# Designing a nanobody against chloroplastic 30S ribosomal protein 3

The target is 30S ribosomal protein 3, chloroplastic, from Cyanidiaceae.

Target sequence: MKLKLKTVSSAHLLAIAVDQMLTATVFMPVTCYYFWPRTDAWNLLKTELESKVWIPISQRKQLLDEATHVINHWQNHAFLLVITGFLCYSS

Starting nanobody, numbered sequentially along the chain: QVQLQESGGGLVQAGGSLRLSCAASGSTDSILYMGWYRQAPGKQRELVAAINMNGNTKYANSVKGRFTISRDNAANTVYLQMNSLKPEDTAVYYCNVRDARDFFSSVNYWGQGTQVTVSS

Predicted starting complex, target first:
Amino acid sequence: MKLKLKTVSSAHLLAIAVDQMLTATVFMPVTCYYFWPRTDAWNLLKTELESKVWIPISQRKQLLDEATHVINHWQNHAFLLVITGFLCYSS
Amino acid sequence: QVQLQESGGGLVQAGGSLRLSCAASGSTDSILYMGWYRQAPGKQRELVAAINMNGNTKYANSVKGRFTISRDNAANTVYLQMNSLKPEDTAVYYCNVRDARDFFSSVNYWGQGTQVTVSS
């Protein structure tokens, strides 16, 4: 059984969901999309993954660790782009 | 719809300290970052410091090492500790919140501004 994060992002919003990979090209949704910077997004994703008792604990931890990396990277990148752009132009 | 309440400005002698506070209320569940800008007479508004929801910070070069931005997530409040103040720090300081609107846009909210005056 192979689970994967699905991510879509912009400078303003990050969306994360979890899919099950059935084949190399066929995926099945496991969770809803959750959206950052919403304050409840992390807990909602974590709780939904925990409610799926068929997910091995080690795989759930790996997915949540990967999600943390994606979220941190996105927050830093979006932050730097907006702040850097603002500093370069008069308001 | 985010409302900002600023406090902490005033008059201080050079070398002194001030602490600015800004509390955000209303729809605060999609904030990208919070921060402080300042505007002196005859100058453009400039970034002083900003902090994102992950705790990463950015400072203007002119204030690095003297100013510290921090957040209280539980109260949606941002603070600016200003140490070693100089006359050139004299300005109106504005709280700023950047709020995510959707995948393609975000919006800035601004406080009313608080005067900081540093006498020599």
């Amino acid at each position: 059984m192979k689970l994967k994060l699905k991510t879509v992002s912009s400078a303003h919003l990050l969306a994360i969901a979890v899919d099950q990979m059935l084949t190399a090209t066929v995926f099945m949704p496991v969770t809803c999309y959750y959206f950052w910077p919403r304050t409840d997004a992390w807990n909602l994703l974590k709780t939904e993954l925990e409610s799926k008792v068929w997910i091995p604990i080690s795989q759930r931890k790996q997915l949540l660790d990967e999600a943390t990396h994606v979220i941190n990277h996105w927050q830093n990148h979006a932050f730097l782009l907006v702040i850097t752009g603002f500093l370069c132009y008069s308001s | 719809q985010v409302q900002l309440q600023e406090s902490g400005g005033g008059l201080v002698q050079a070398g002194g300290s001030l602490r600015l506070s800004c509390a955000a209320s209303g729809s605060t569940d999609s904030i990208l970052y919070m921060g402080w800008y300042r505007q002196a007479p005859g100058k453009q508004r400039e970034l002083v410091a900003a902090i994102n929801m992950n705790g990463n910070t950015k400072y203007a070069n002119s204030v690095k090492g003297r100013f510290t931005i921090s957040r209280d997530n539980a109260a949606n409040t941002v603070y600016l500790q200003m140490n070693s103040l100089k006359p050139e720090d004299t300005a109106v300081y504005y709280c700023n919140v950047r709020d995510a609107r959707d995948f393609f846009s975000s919006v800035n909210y601004w406080g009313q501004g608080t005067q900081v005056t540093v006498s020599s």

All structures and effects described here come from a prediction model rather than from measurement, and real binding may differ.

1. All told, the D29→L, L32→S variant is predicted to bind far more weakly than the starting design, our first reference. In the reference's CDR1, D29 forms a salt bridge with target R38 and a main-chain hydrogen bond with target T39, while L32 rests against target H12, P37 and W74. The variant cannot be placed reliably on the target. Leucine cannot supply the charge for the salt bridge, and serine offers little nonpolar surface to those rings, so either change could be responsible. Neither is kept.

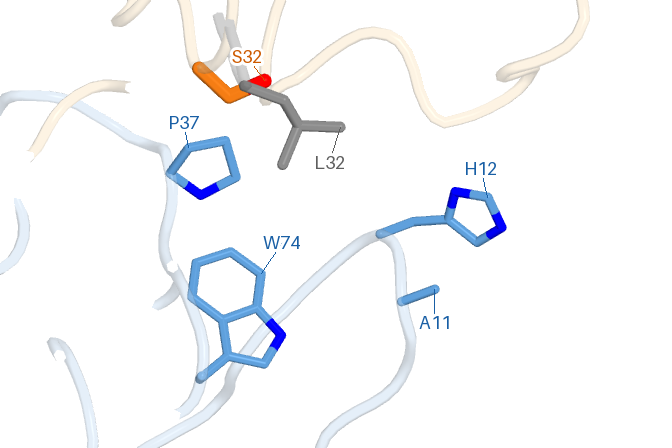
The L32→S change near target A11, H12, P37 and W74, with the variant laid onto the reference pose, the old side chain in gray, the new one in orange and target residues in blue. Each close-up shows one of several predicted models, with close polar atoms joined by dashes; only those that persist from model to model count as bonds in the text.

2. The predicted affinity of the Y33→N, N56→L variant, set against the reference, comes out ahead. In CDR1, Y33 lies across target F79, V82 and I83, whereas the smaller N33 reaches only F79. In CDR2, N56 touches target F79, and L56 keeps that contact while extending to target N76. Leucine plausibly suits this largely nonpolar helical face, though the gain cannot be assigned to either change alone. Both are carried into the new reference.

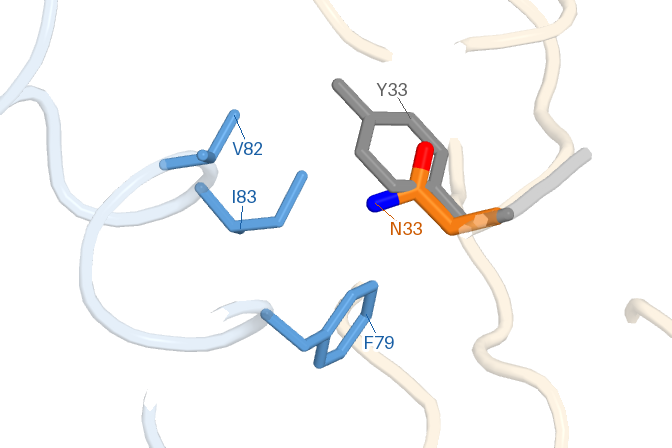
The Y33→N change beside target F79, V82 and I83.

3. It seems that S30→G and M53→S, placed together in the reference, are strongly unfavorable to predicted binding. S30 in CDR1 only grazes target P37 and R38, and M53 in CDR2 leans on target Q75. With both replaced, the model finds no convincing arrangement of the complex. Serine may be too short to stand in for methionine, and glycine may loosen the loop that carries binder D29 and L32. The reference stands.

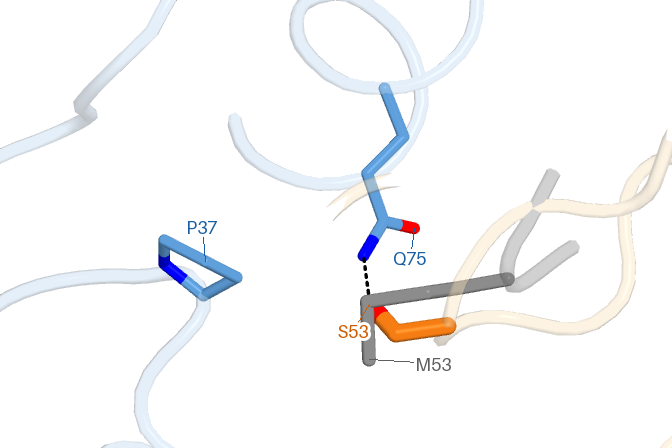
The M53→S change with target P37 and Q75.

4. The computed outcome of L32→R with S105→P is a large loss of binding. L32 sits against target H12, P37 and W74, while S105 in CDR3 merely brushes H12. The variant's position is too uncertain to read new contacts from. Arginine would bring a charge into a ring-lined site that seems suited to leucine, and proline could distort CDR3 between binder F104 and S106, both of which hydrogen-bond to target H12. Both changes are dropped.

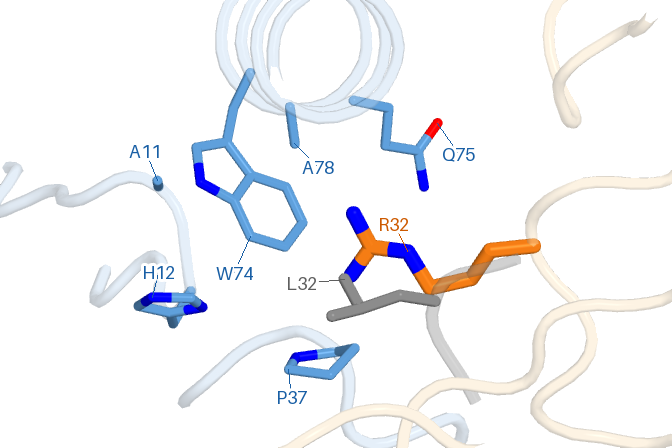
The L32→R change among target H12, P37, W74, Q75 and A78.

5. For S106→R, the predicted change in binding is a steep decrease. S106 in CDR3 lies against target H12 and hydrogen-bonds to it, and with arginine there the nanobody has no well-defined placement. Because this change comes alone, the loss belongs to position 106. A small polar side chain probably fits beside the histidine in a way that a long, charged one cannot. Serine stays.

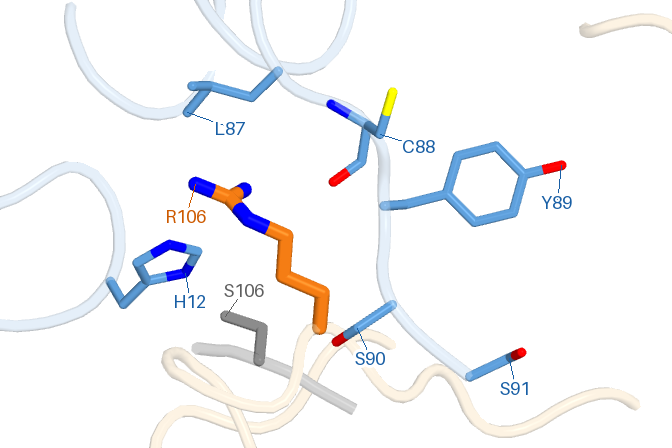
The S106→R change, with the variant laid onto the reference pose, near target H12 and L87 through S91.

6. When binding is modelled for K58→I with A100→S, the pair helps. K58 in CDR2 contacts target F79 and I83, and I58 holds on to both while adding target L80. In CDR3, S100 preserves alanine's contact with target P37 and adds a hydrogen bond to the backbone of target H12. Binder N54, itself unchanged, also gains a hydrogen bond to the backbone of target N72. Both changes make chemical sense, one putting a hydrophobic side chain on a hydrophobic patch and the other adding a hydroxyl with little bulk, but their shares cannot be separated. This variant becomes the reference.

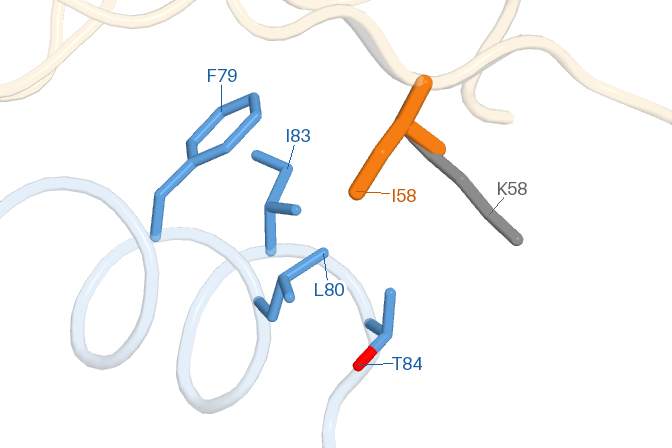
The K58→I change beside target F79, L80, I83 and T84.

7. Overall, the L56→A, F103→Y variant is expected to bind much more weakly. In the reference, L56 covers target N76 and F79. F103 in CDR3 nestles against target strand residues V8, S9, S10 and L13, with a backbone hydrogen bond to S10. No dependable complex emerges for the variant. Alanine would give up much of leucine's reach, and the tyrosine hydroxyl may be hard to accommodate against the strands, but either could account for the loss. Neither goes forward.

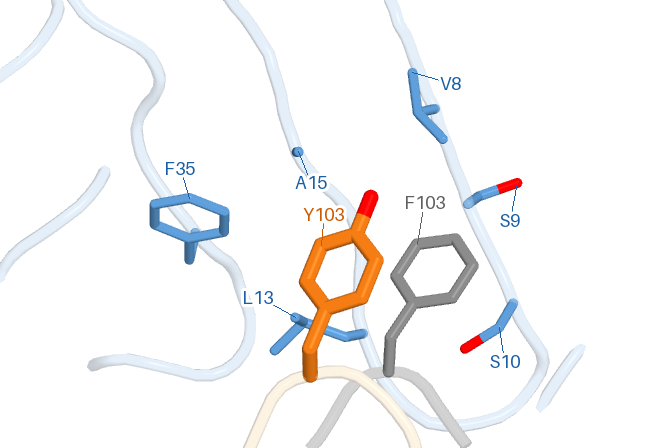
The F103→Y change, with the variant laid onto the reference pose, near target V8, S9, S10, L13, A15 and F35.

8. Set against the reference, the computed affinity of the F104→Q variant comes out about even. F104 in CDR3 engages target H12 through a backbone hydrogen bond, while Q104 makes only glancing contact with that residue. The aromatic ring therefore seems to contribute little, and even the looser contact with H12 carries no evident cost. With nothing gained, the reference keeps F104.

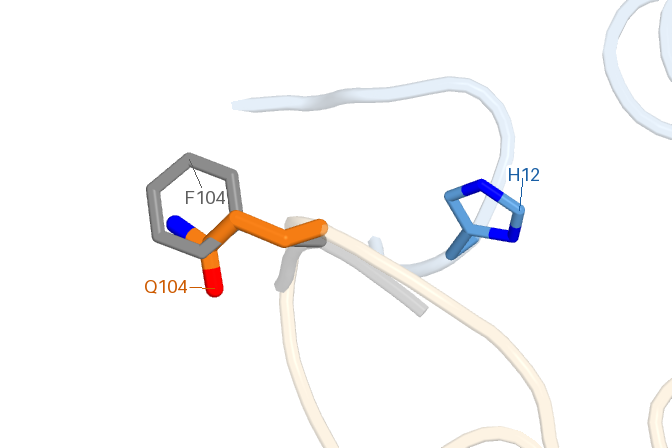
The F104→Q change next to target H12.

9. R98→G, placed in the reference, appears highly unfavorable to modelled binding. R98 in CDR3 rests on target V82, and without its side chain the model cannot settle on a binding mode. Valine has no charge to pair with, so the arginine presumably offers packing surface. That modest contact hardly explains so large an effect; arginine may also support the shape of CDR3, which glycine would make more flexible. R98 is retained.

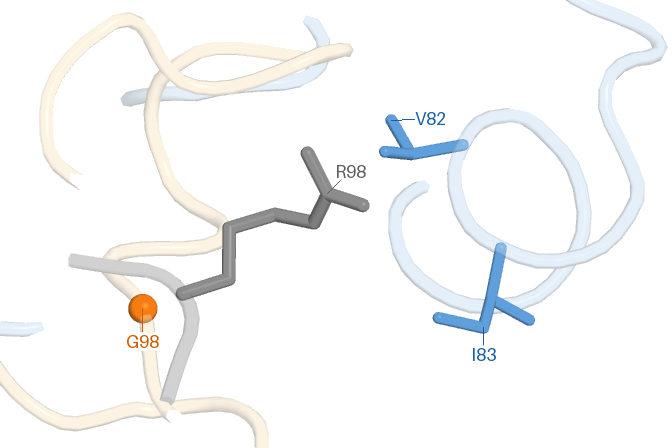
The R98→G change, with the variant laid onto the reference pose, beside target V82 and I83.

10. The predicted outcome of R98→A with F103→L is a severe loss of binding. A98 no longer holds the contact that R98 makes with target V82. L103 still touches target V8, S9 and L13 and keeps the backbone hydrogen bond to S10, but loses phenylalanine's packing against S10. The bond from binder N54 to the backbone of target N72 also disappears. Given variant 9, shortening R98 might be enough to explain this, so the cost of leucine at 103 remains unknown. The reference is unchanged.

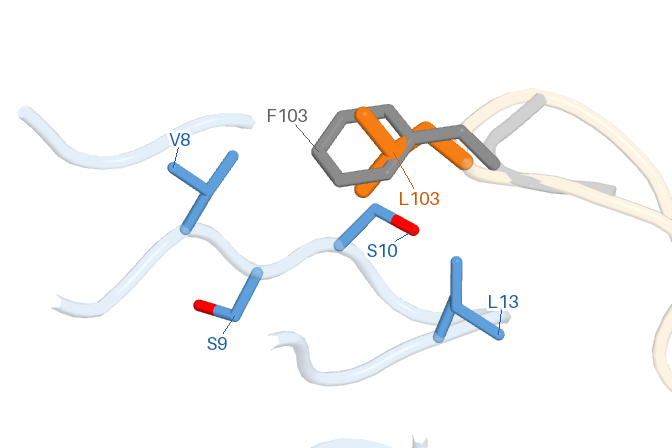
The F103→L change against target V8, S9, S10 and L13.

11. With S100→N and S106→R, computed binding shows a sharp decrease. The reference's serines converge on target H12: S100 bonds to its backbone while touching target P37, and S106 both bonds to the histidine and lies against it. The variant has no trustworthy pose. Larger side chains probably crowd this spot, but S106→R is already very damaging alone, so we learn little about asparagine at 100. Both serines stay.

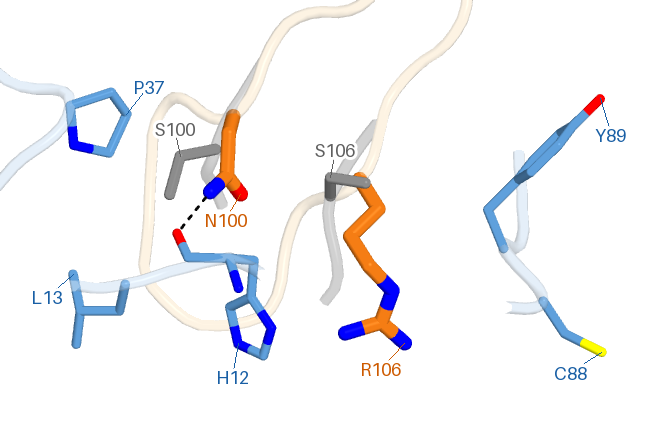
The S100→N and S106→R changes with target H12, L13, P37, C88 and Y89.

12. Binding is modelled for T28→N with R98→L, and the pair hurts it badly. T28 in CDR1 scarcely reaches target T39, whereas R98 contacts target V82, and the variant's placement is unresolved. Leucine would seem a natural partner for valine, yet every replacement tried at 98 accompanies a large loss. This suggests that arginine's length or charged tip matters, although a contribution from T28→N cannot be excluded. Neither change is adopted.

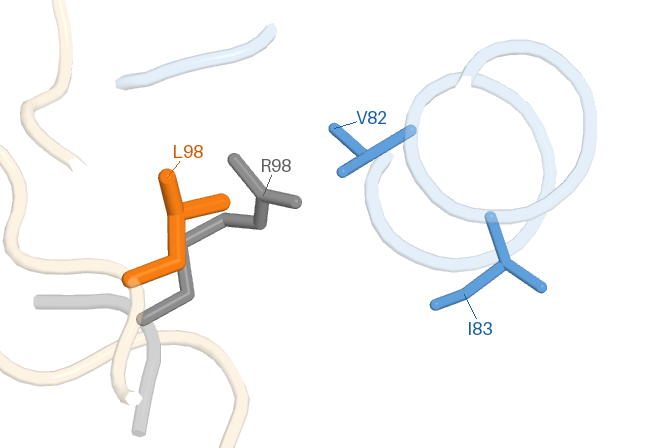
The R98→L change beside target V82 and I83.

13. It seems that L32→F and S105→T, introduced into the reference, are very unfavorable to predicted binding. Where L32 meets target H12, P37 and W74, the larger F32 meets only P37. T105 skims target H12 just as serine does, and binder N54 loses its bond to the backbone of target N72. The contacts point toward position 32, where a rigid ring may fit less well than a branched side chain, but this pair does not isolate it. Both changes are discarded.

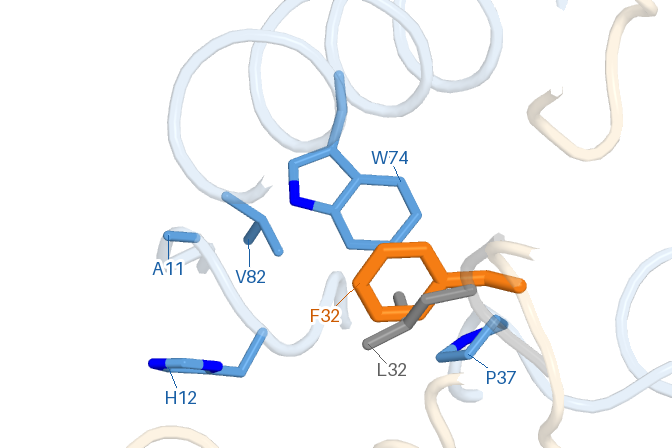
The L32→F change among target A11, H12, P37, W74 and V82.

14. The modelled outcome of D99→L is a gain in binding. Neither aspartate nor leucine at this CDR3 position makes lasting contact with the target, so the contacts do not explain the result. The residue lies between binder R98 and S100, and replacing its charge with a nonpolar side chain might favor a loop shape that presents those neighbors well. L99 joins the reference.

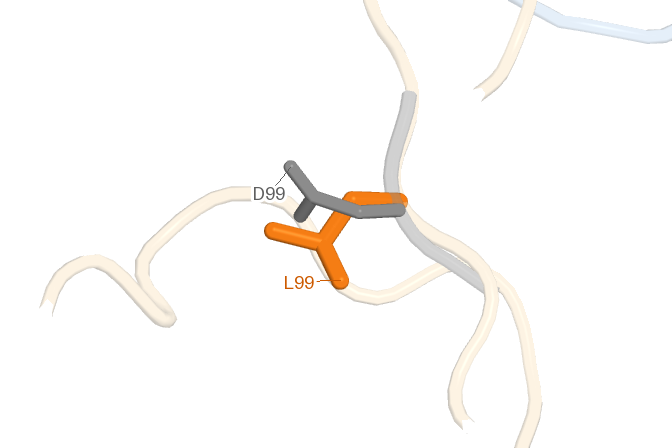
The D99→L change, with no target residue near enough to be drawn.

15. For F103→P, predicted binding registers a large decrease. F103 lies against target V8, S9, S10 and L13 and makes a backbone hydrogen bond to S10. P103 maintains none of these contacts, and the nanobody shifts on the target. Proline both removes the aromatic ring and constrains the main chain, so it probably undoes the packing and the backbone geometry together. The reference keeps F103.

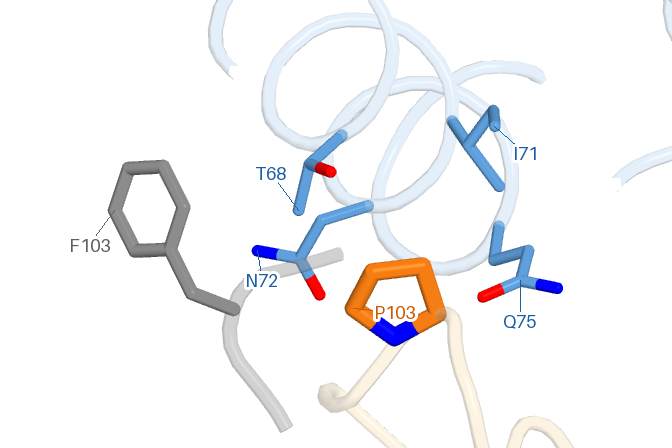
The F103→P change, with the reference binder laid onto the variant's pose, near target T68, I71, N72 and Q75.

16. When binding is computed for A50→Y with N52→T, the pair hurts it greatly. In the reference's CDR2, A50 sits against target F79 and I83. N52 also touches F79, and hydrogen-bonds to target N76 and the backbone of target Q75. The model gives no credible placement for the variant. Tyrosine may be too bulky for the space that alanine occupies, and threonine may be unable to reproduce the amide's hydrogen bonds. Neither is carried forward.

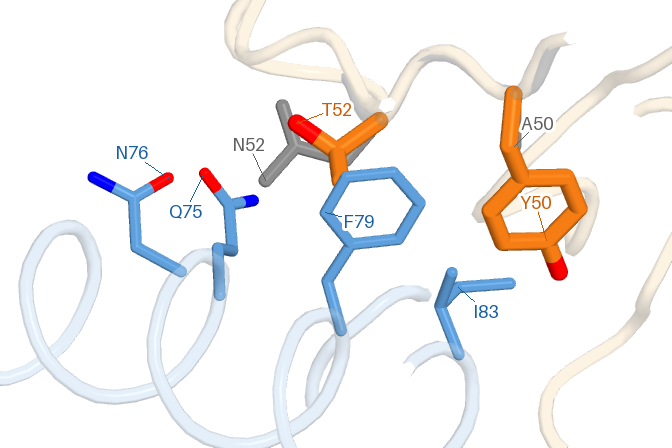
The A50→Y and N52→T changes, with the variant laid onto the reference pose, beside target Q75, N76, F79 and I83.

17. All told, the S106→G variant is predicted to bind far more weakly. Glycine loses serine's hydrogen bond and packing with target H12, and the nanobody moves. Binder M53 picks up a contact with target Q75, but binder D29 loses its links to target R38 and T39, and binder L32 parts from H12. Since both arginine and glycine fare badly here, small size alone seems insufficient, and the serine hydroxyl probably helps hold the wider interface in register. S106 stays.

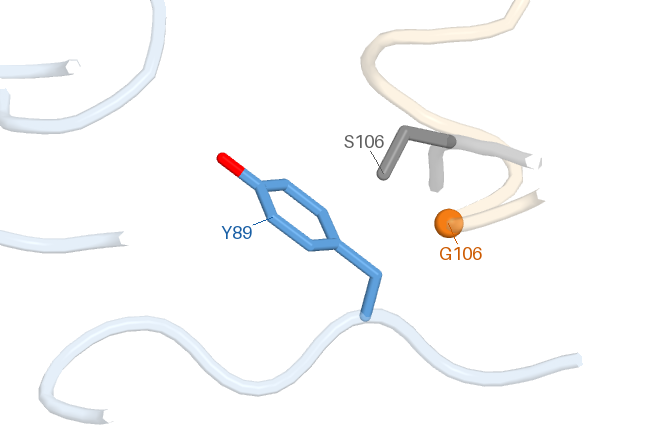
The S106→G change, with the reference binder laid onto the variant's pose, near target Y89.

The best design overall is variant 14, which carries Y33→N, N56→L, K58→I, D99→L and A100→S. It is predicted to bind far better than the starting nanobody, and its interface is modelled with confidence.

Final sequence: QVQLQESGGGLVQAGGSLRLSCAASGSTDSILNMGWYRQAPGKQRELVAAINMNGLTIYANSVKGRFTISRDNAANTVYLQMNSLKPEDTAVYYCNVRLSRDFFSSVNYWGQGTQVTVSS

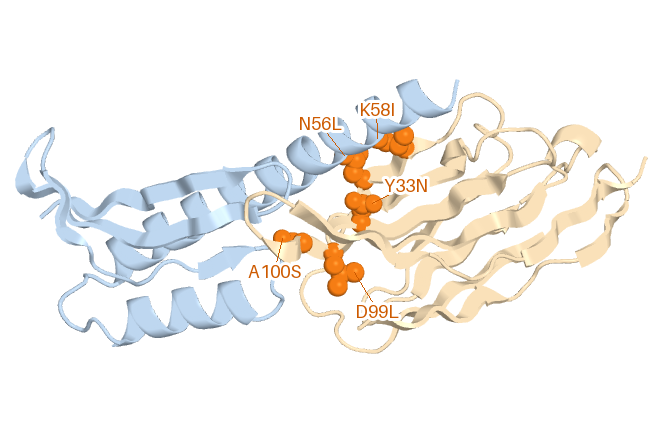
The whole final complex, with the target in pale blue, the binder in pale orange and the side chains that differ from the start as orange spheres.

Against the target's helical face around F79, L80 and I83, the predictions favor aliphatic side chains: leucine at binder position 56, isoleucine at 58 and a small alanine at 50. Binder N33 is accommodated beside target F79, and framework residues Y37 and L47 extend the nonpolar contact to target F86 and L87. Along the polar edge, the amides of binder N52 and N54 supply hydrogen bonds to the stretch formed by target N72, Q75 and N76.

Around target H12 and P37, the predictions favor a close fit, with small hydroxyl side chains at binder positions 100 and 106 and leucine at 32. Nearby, the acidic binder D29 pairs with target R38. They also favor keeping binder F103 against the target's strands and binder R98 against target V82. Within CDR3, leucine is preferred to aspartate at 99, and position 104 tolerates glutamine.

The clearest things to avoid, each predicted from a single change, are arginine or glycine at binder position 106, glycine at 98 and proline at 103. Paired changes argue more tentatively against replacing binder L32, removing the charge at 29, shortening 53 or 56, enlarging 50 or giving up the amide at 52.